The target was a DUF4255 domain-containing protein from Betaproteobacteria. Its binding site ran across helices, strands and loops, mixing exposed nonpolar side chains with polar groups and several glutamates.

Target sequence: MAQYAAIRAVGESVLALMREACPVADLQLGASPKFDLASLGSLTEGAAAPPEGFYLILWRVGIGGSPRNLPPRRARDGKLYKPSLPVDLYFLMLPIATTADKQTQMLGWAMAFLHQLPVLSGEVINRYTKGSPSVFQPEETVELIADPLGTADYLSLWDRVKGGLQAGMTYVARMVLLDIDQLQPTGAPVTERRFGVGTPGGLA

The starting design was a 74-residue minibinder with two helices joined by a loop: PSPKRRAKLRRIARLRRELRAALRAMFAARAPYYDYRRRGVDVSPAEQKRIDAEYRRTLHAYDDTYVELIRANG

This is the structural model for those sequences.
């Protein structure tokens, strides 16, 4: 289902946007710096240091916002589906380089870049995601917010990581709506949507 | 800094200002769109059409500025 790919698509699109905007020469990076989704384990358990680049690590998924009854979703096929599941995605942005000085400059650039781009539309995510161009509805928005952990929580993230603490920045992608492909159970066929009295061809 | 670099930096600064303005306009249009689409607030079919059109217009303007700023930074 394309909707379950939404979590990967958010991370992949952020990395693709960074790849396009990265001042490779100014940061003294090689010809092909990495812009990859990763796990902390995969970056720290090998015998060799990971390739130089930017790594985005999904370390937590939460249920988004206050519990609210989202209405059933009317799809473009006119049928009512169960409400979407709102999730928040917790990322660690981690630069890796051969020297701490270069890593520090890479982090500074990444933080400044992401700060000026606080909202990703579904259109932009779909454009900057390989594979399925229709993972998001174009009119959806995802807010990407710097959410620094408190000192103890940040240290806890690294507690069992071989090689020890690295400097990174934590972000939250908020209110990612995972569509549920199950019809709303009504007991009878739904002939017309009741919520938000639909304009034909409504956005979602 | 060279004249070319100064021109690039001025373009980036302009685009950042434009992006902030486009973001405010998009959020203002998004609020009534979310009210009826996500919170179930009843609005007439004519008002729904107006809300959808204004949100789409402001989101496209935001996206265009967004992409232009990405390109200006590269």
């Amino acid at each position: 289902m394309a909707q379950y790919a939404a979590i990967r698509a958010v991370g992949e699109s952020v990395l693709a946007l960074m790849r396009e905007a990265c001042p490779v020469a100014d940061l003294q990076l090689g010809a092909s710096p990495k812009f990859d989704l990763a796990s902390l384990g995969s970056l720290t358990e090998g015998a060799a240091a990971p390739p130089e680049g930017f790594y985005l690590i999904l370390w937590r998924v939460g249920i988004g916002g206050s519990p609210r009854n989202l209405p059933p979703r009317r799809a473009r096929d006119g049928k009512l589906y169960k409400p979407s599941l709102p999730v928040d995605l917790y990322f660690l942005m981690l630069p890796i380089a051969t020297t701490a000085d270069k890593q520090t400059q890479m982090l500074g650039w990444a933080m400044a870049f992401l700060h000026q781009l606080p909202v990703l539309s579904g259109e932009v995510i779909n454009r900057y995601t390989k594979g399925s161009p229709s993972v998001f509805q174009p009119e959806e928005t995802v807010e990407l917010i710097a959410d620094p952990l408190g000192t103890a929580d940040y240290l806890s993230l690294w507690d069992r990581v071989k090689g020890g603490l690295q400097a990174g920045m934590t972000y939250v992608a908020r209110m990612v709506l995972l569509d549920i492909d199950q019809l709303q159970p009504t007991g009878a066929p739904v002939t017309e949507r009741r919520f938000g009295v639909g304009t034909p061809g409504g956005l979602a | 800094p060279s004249p070319k670099r100064r021109a690039k930096l001025r373009r980036i600064a302009r685009l950042r200002r434009e992006l902030r303005a486009a973001l405010r306009a998009m959020f203002a249009a998004r609020a009534p769109y979310y009210d009826y689409r996500r919170r179930g607030v009843d609005v007439s079919p004519a008002e729904q059409k107006r809300i959808d059109a204004e949100y789409r217009r402001t989101l496209h303007a935001y996206d265009d500025t967004y992409v232009e700023l990405i390109r200006a930074n590269g």

Every structure and binding change described here came from a computational model, and none was observed in an experiment.

The first candidate carried p.Asp63Phe in the binder's second helix, where aspartate had hydrogen-bonded to target Ser121 and rested against Val124. It was predicted to be a far poorer binder than the starting design. No reliable pose emerged, but phenylalanine could not have kept that hydrogen bond, and its ring may have been too bulky.

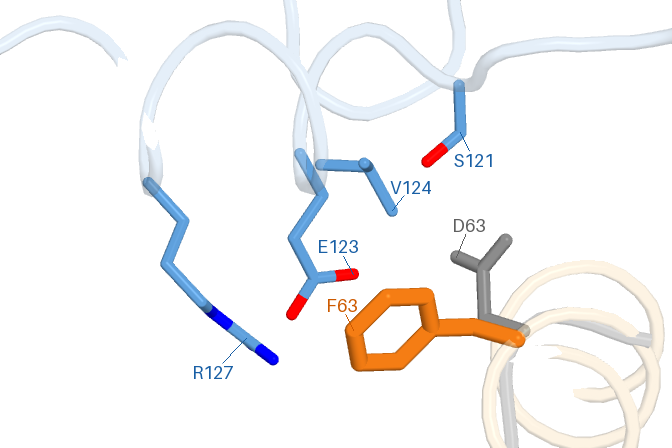
The p.Asp63Phe mutation near target Ser121 and Val124, with the old side chain in gray, the new one in orange and target residues in blue. In every panel, a dashed line is a polar contact in that particular model; the text counts only contacts that most of the models share.

In the binder's loop, p.Arg38Pro replaced an arginine that lay against target Leu177. Computationally, this candidate bound much less favorably than the starting design. Proline made no lasting contact and the binder shifted, losing the salt bridge from its Arg30 to target Glu143 and the hydrogen bond from its Tyr34 to target Thr141. Proline's constrained backbone may have reshaped the loop.

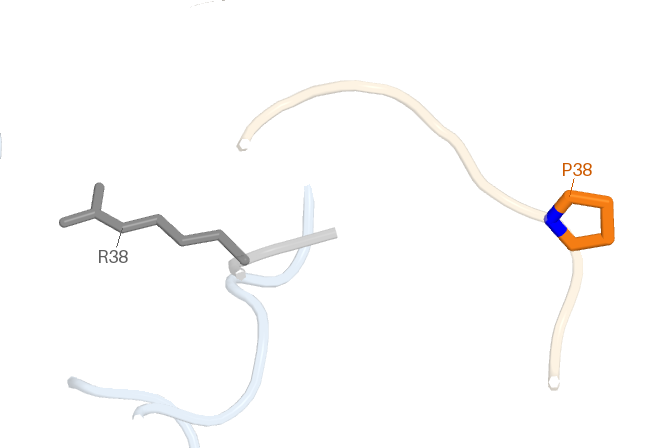
The p.Arg38Pro mutation, with the old binder overlaid on the new pose.

Next came p.Asp52Ser, p.Tyr62Phe, p.Asp63Leu and p.Tyr66Glu, all in the second helix. Binder Asp52 had no stable partner, Tyr62 hydrogen-bonded to the backbone of target Val119, Asp63 bonded to target Ser121, and Tyr66 covered target Leu17, Leu117, Leu120 and Val124. The variant was predicted to engage the target far less strongly than the starting design did. It could not be placed with confidence. Removing hydrogen-bonding groups while putting a charge on a nonpolar patch plausibly hurt, though the effects could not be separated.

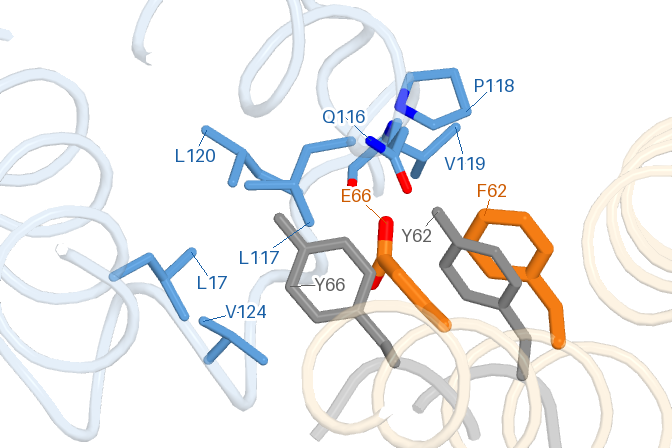
The p.Tyr66Glu and p.Tyr62Phe mutations beside target Leu17, Leu117 and Val119.

Another candidate combined p.Arg30Leu, p.Asp52Ala, p.Tyr66Phe and p.Leu69Ala. Binder Arg30, in the first helix, had bonded to target Thr141 and Glu143. Binder Asp52 lacked a partner, Tyr66 covered the nonpolar patch, and Leu69 grazed target Gln116 and Leu117. Engineered into the starting design, these mutations greatly loosened predicted binding. With no dependable pose, the loss of arginine's polar bonds was only one possible cause.

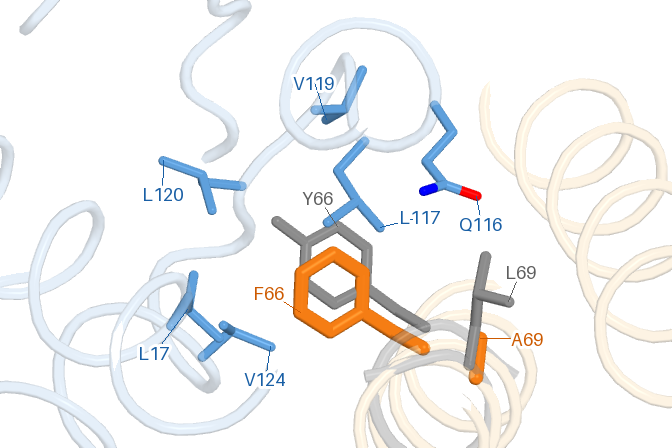
The p.Tyr66Phe and p.Leu69Ala mutations, overlaid on the earlier pose near target Leu17, Gln116 and Leu117.

Near the end of the second helix, p.Arg71Met removed a positive charge that sat close to another on target Arg127. Modelled binding was impaired relative to the starting design. Methionine only brushed target Glu20. Relieving the repulsion might have seemed helpful, and the contacts did not explain the result.

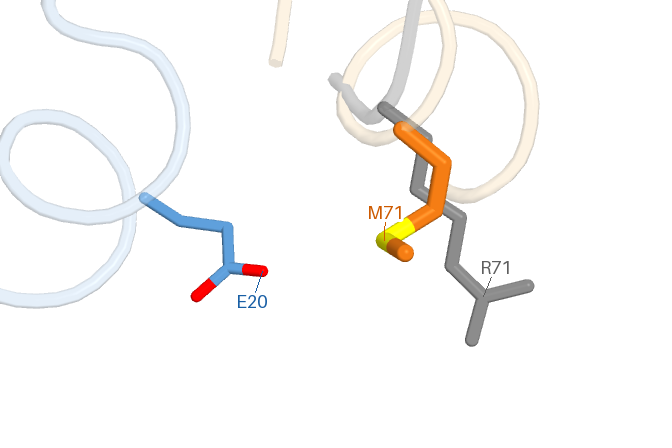
The p.Arg71Met mutation next to target Glu20.

In the first helix, p.Leu23Tyr changed a leucine that leaned on target Val119. The prediction was a much poorer binder than the starting design. Tyrosine still met that valine, but the pose moved and binder Phe27 lost its own contact with it. Binder Arg38 and Arg71 gained salt bridges to target Glu140 and Glu20, respectively, apparently too little to offset the cost of accommodating the ring.

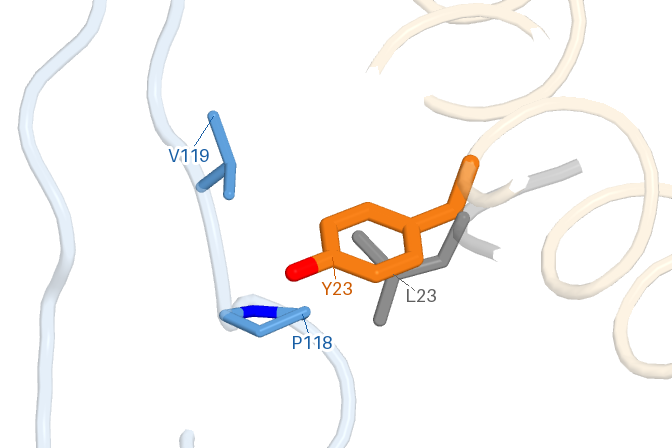
The p.Leu23Tyr mutation beside target Pro118 and Val119.

The next candidate brought together p.Leu23Met, p.Tyr36Glu, p.Leu59Arg and p.Arg71Glu. Binder Leu23 had touched target Val119, Tyr36 had no regular contact, Leu59 lay against target Ser121 and Glu139, and Arg71 was near target Arg127. Computationally, it bound very unfavorably compared with the starting design. Its placement was uncertain. A long, charged arginine may have fitted poorly at position 59, but any of the mutations could have contributed.

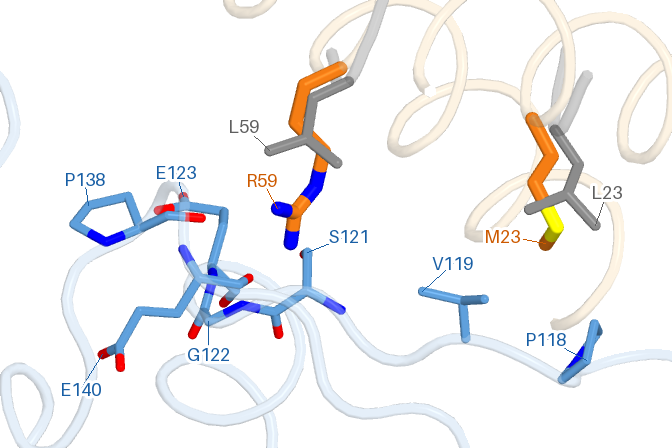
The p.Leu59Arg and p.Leu23Met mutations, overlaid on the earlier pose near target Val119, Ser121 and Pro138.

With p.Tyr66His, a smaller ring replaced the binder tyrosine covering the target's nonpolar patch. This variant was expected to engage the target less strongly than the starting design did. Histidine hydrogen-bonded to the backbone of target Gln116 and kept Leu117, but let go of Leu17, Leu120 and Val124. Its polarity probably suited this greasy surface poorly.

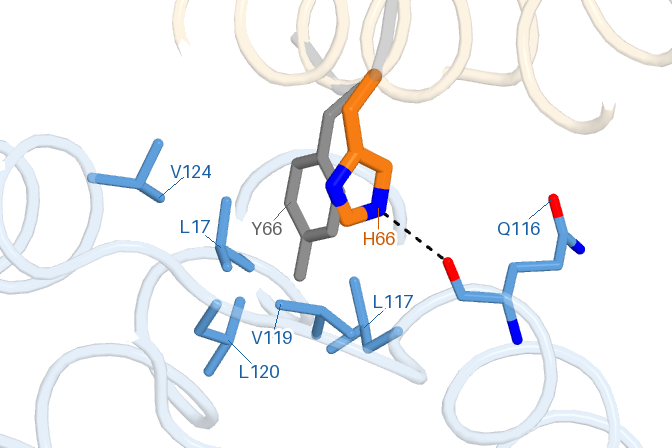
The p.Tyr66His mutation among target Leu17, Gln116, Leu117 and Val124.

At the tip of the second helix, p.Asn73Ser shortened a residue that rested on target Ala21. Introduced into the starting design, it tightened predicted binding, and this candidate became the best design so far. Serine kept the contact, and binder Ile70 now reached the same alanine. The smaller side chain may have let the helix settle closer.

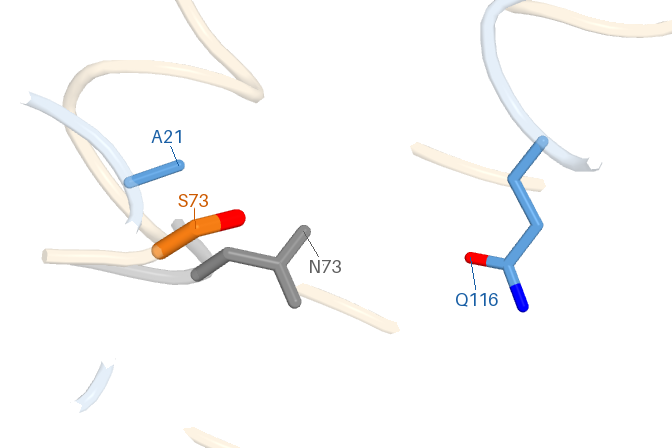
The p.Asn73Ser mutation with target Ala21 and Gln116.

Onto that design went p.Met26Gln, replacing a first-helix methionine that grazed target Val119. Computed binding was severely impaired. Glutamine found no lasting partner. Although binder Leu23 reached target Pro118, binder Arg30 lost its hydrogen bond to target Thr141, and binder Tyr66 slipped off target Val124. A polar amide may have unsettled the nonpolar packing nearby.

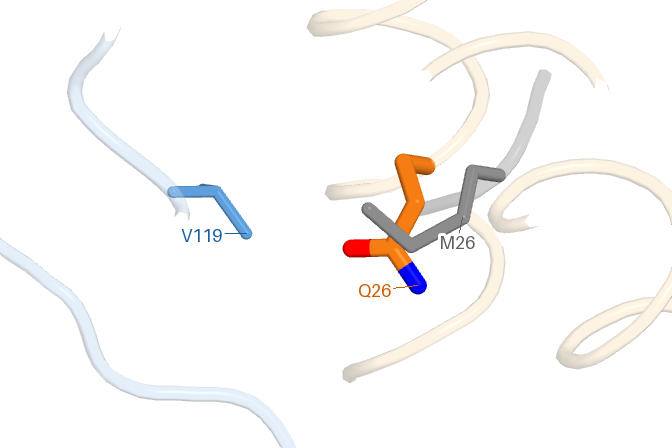
The p.Met26Gln mutation near target Val119.

Then came p.Arg39Tyr, p.His60Asp, p.Asp63His and p.Ile70Phe. Binder Arg39, in the loop, had no consistent partner, and His60 skimmed target Glu123. Binder Asp63 bonded to target Ser121, while Ile70 nestled among target Leu17, Glu20, Ala21 and Phe113. This was predicted to be a far poorer binder than the best design so far. No trustworthy pose was available, though losing the aspartate's bond or crowding position 70 could have contributed.

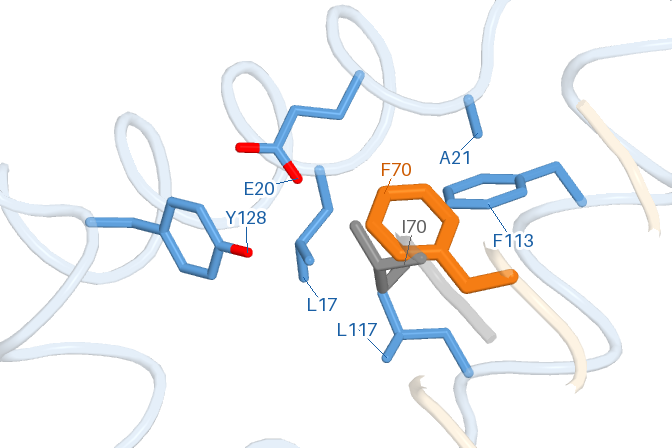
The p.Ile70Phe mutation among target Leu17, Glu20, Ala21 and Phe113.

Another candidate spread p.Arg16Gln, p.Phe27Leu, p.Arg38Tyr and p.Ile70Val across both helices and the loop. Binder Arg16 had hydrogen-bonded to target Gln116, Phe27 touched target Val119, Arg38 lay against target Leu177, and Ile70 sat by target Leu17 and Phe113. Computationally, it bound more favorably than the best design so far and took its place. Binder Gln16 kept the hydrogen bond, Leu27 only brushed target Leu203, Tyr38 covered both target Leu70 and Leu177, and Val70 kept isoleucine's partners except target Ala21. Elsewhere, binder Met26 settled onto target Val119 and binder Arg71 formed a salt bridge with target Glu20. The wider loop contact may have helped, but no mutation was tested alone.

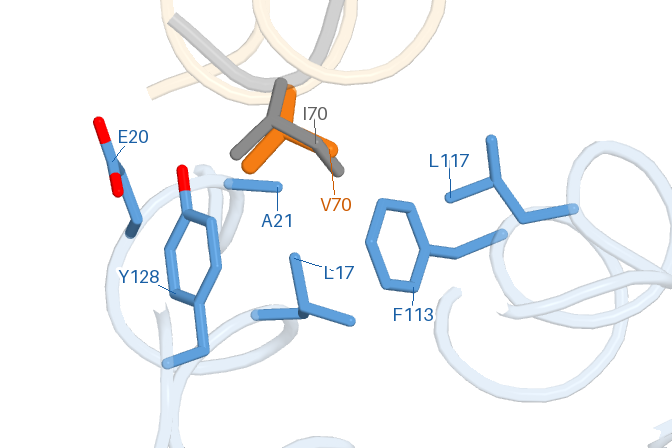
The p.Ile70Val mutation beside target Leu17, Glu20, Ala21 and Phe113.

That design next received p.Leu23Phe, p.Arg39Glu, p.Arg56Phe and p.Leu59Val. Binder Leu23 had rested on target Pro118 and Val119, Arg39 skimmed target Phe195 and Pro200, Arg56 formed a salt bridge with target Glu139, and Leu59 touched target Ser121 and Glu139. In the model, this variant engaged the target much less strongly than the best design so far did. Binder Phe23 kept only target Val119, Glu39 had no regular partner, Phe56 met target Glu139 without the salt bridge, and Val59 made only glancing contacts. Several losses probably added up.

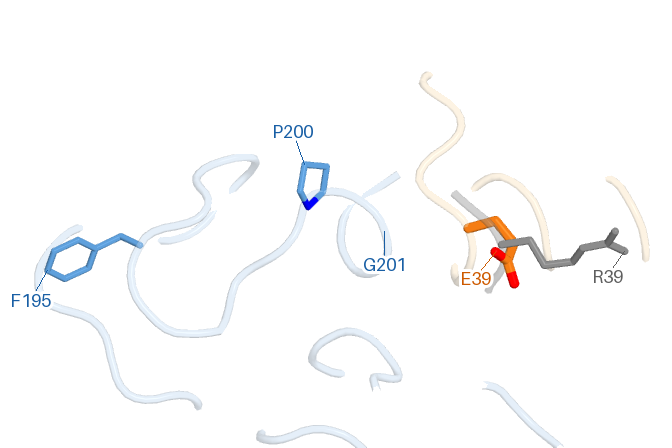
The p.Arg39Glu mutation near target Phe195, Pro200 and Gly201.

In the second helix, p.Tyr66Leu replaced a ring that by now touched target Leu17, Leu117 and Val124. Engineered into the best design so far, it tightened predicted binding and was carried forward. Leucine rested only on target Leu117, so the contacts did not explain the gain. Being nonpolar and well suited to a helix may have mattered more than reach.

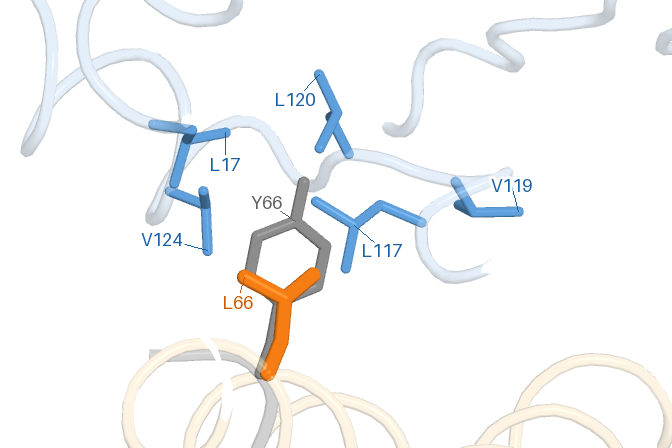
The p.Tyr66Leu mutation among target Leu17, Leu117 and Val124.

Back in the loop, p.Arg39Lys exchanged an arginine that had no stable target contact in this design. Predicted binding was about the same, and arginine stayed. Lysine also lacked a partner, although binder Leu19 now touched target Gln116. Keeping the same charge at the interface's edge probably changed little.

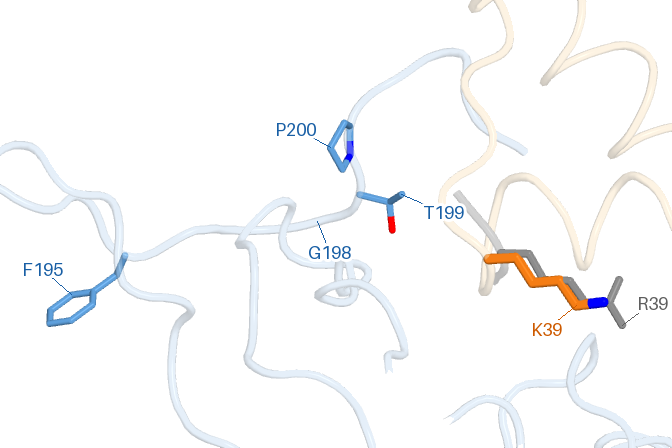
The p.Arg39Lys mutation near target Phe195, Thr199 and Pro200.

With p.Tyr62Trp, a larger ring replaced the binder tyrosine that lay on target Val119 and hydrogen-bonded to its backbone. This candidate was predicted to be on par with the best design so far and was not carried forward. Tryptophan kept both interactions and added target Leu117 and Pro118, suggesting that the shared contacts mattered more than the extra surface.

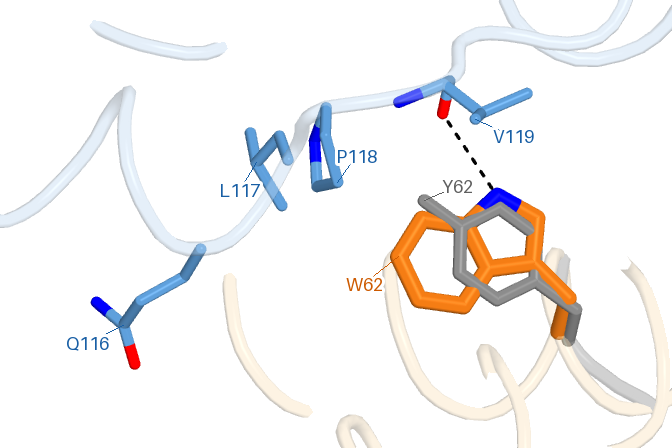
The p.Tyr62Trp mutation beside target Leu117, Pro118 and Val119.

The overall best design carried p.Arg16Gln, p.Phe27Leu, p.Arg38Tyr, p.Tyr66Leu, p.Ile70Val and p.Asn73Ser. It was predicted to bind far better than the starting design, with a confidently modelled interface.

Final sequence: PSPKRRAKLRRIARLQRELRAALRAMLAARAPYYDYRYRGVDVSPAEQKRIDAEYRRTLHAYDDTLVELVRASG

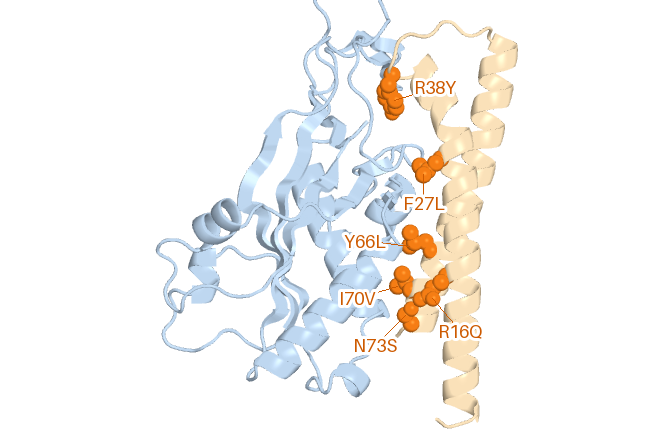
The whole final complex, with the target in pale blue, the binder in pale orange and side chains that differ from the start as orange spheres.

The predictions favored moderately sized nonpolar side chains over the target's greasy surface: binder Leu23 and Met26 on target Val119, binder Leu66 on target Leu117, and binder Val70 by target Leu17 and Phe113. Position 62 suited an aromatic able to hydrogen-bond to the backbone of target Val119. A small serine suited position 73, and the best design laid a tyrosine at position 38 across target Leu70 and Leu177.

Polar contacts surrounded that core. The favored binder paired its Arg30 with target Thr141 and Glu143, its Tyr34 with target Thr141, its Tyr55 and Arg56 with target Glu139, its Asp63 with target Ser121, and its Arg71 with target Glu20. The predictions argued against proline at binder position 38, polar replacements at 26 or 66, bulky rings at 23 or 63, and giving up the arginine at 71.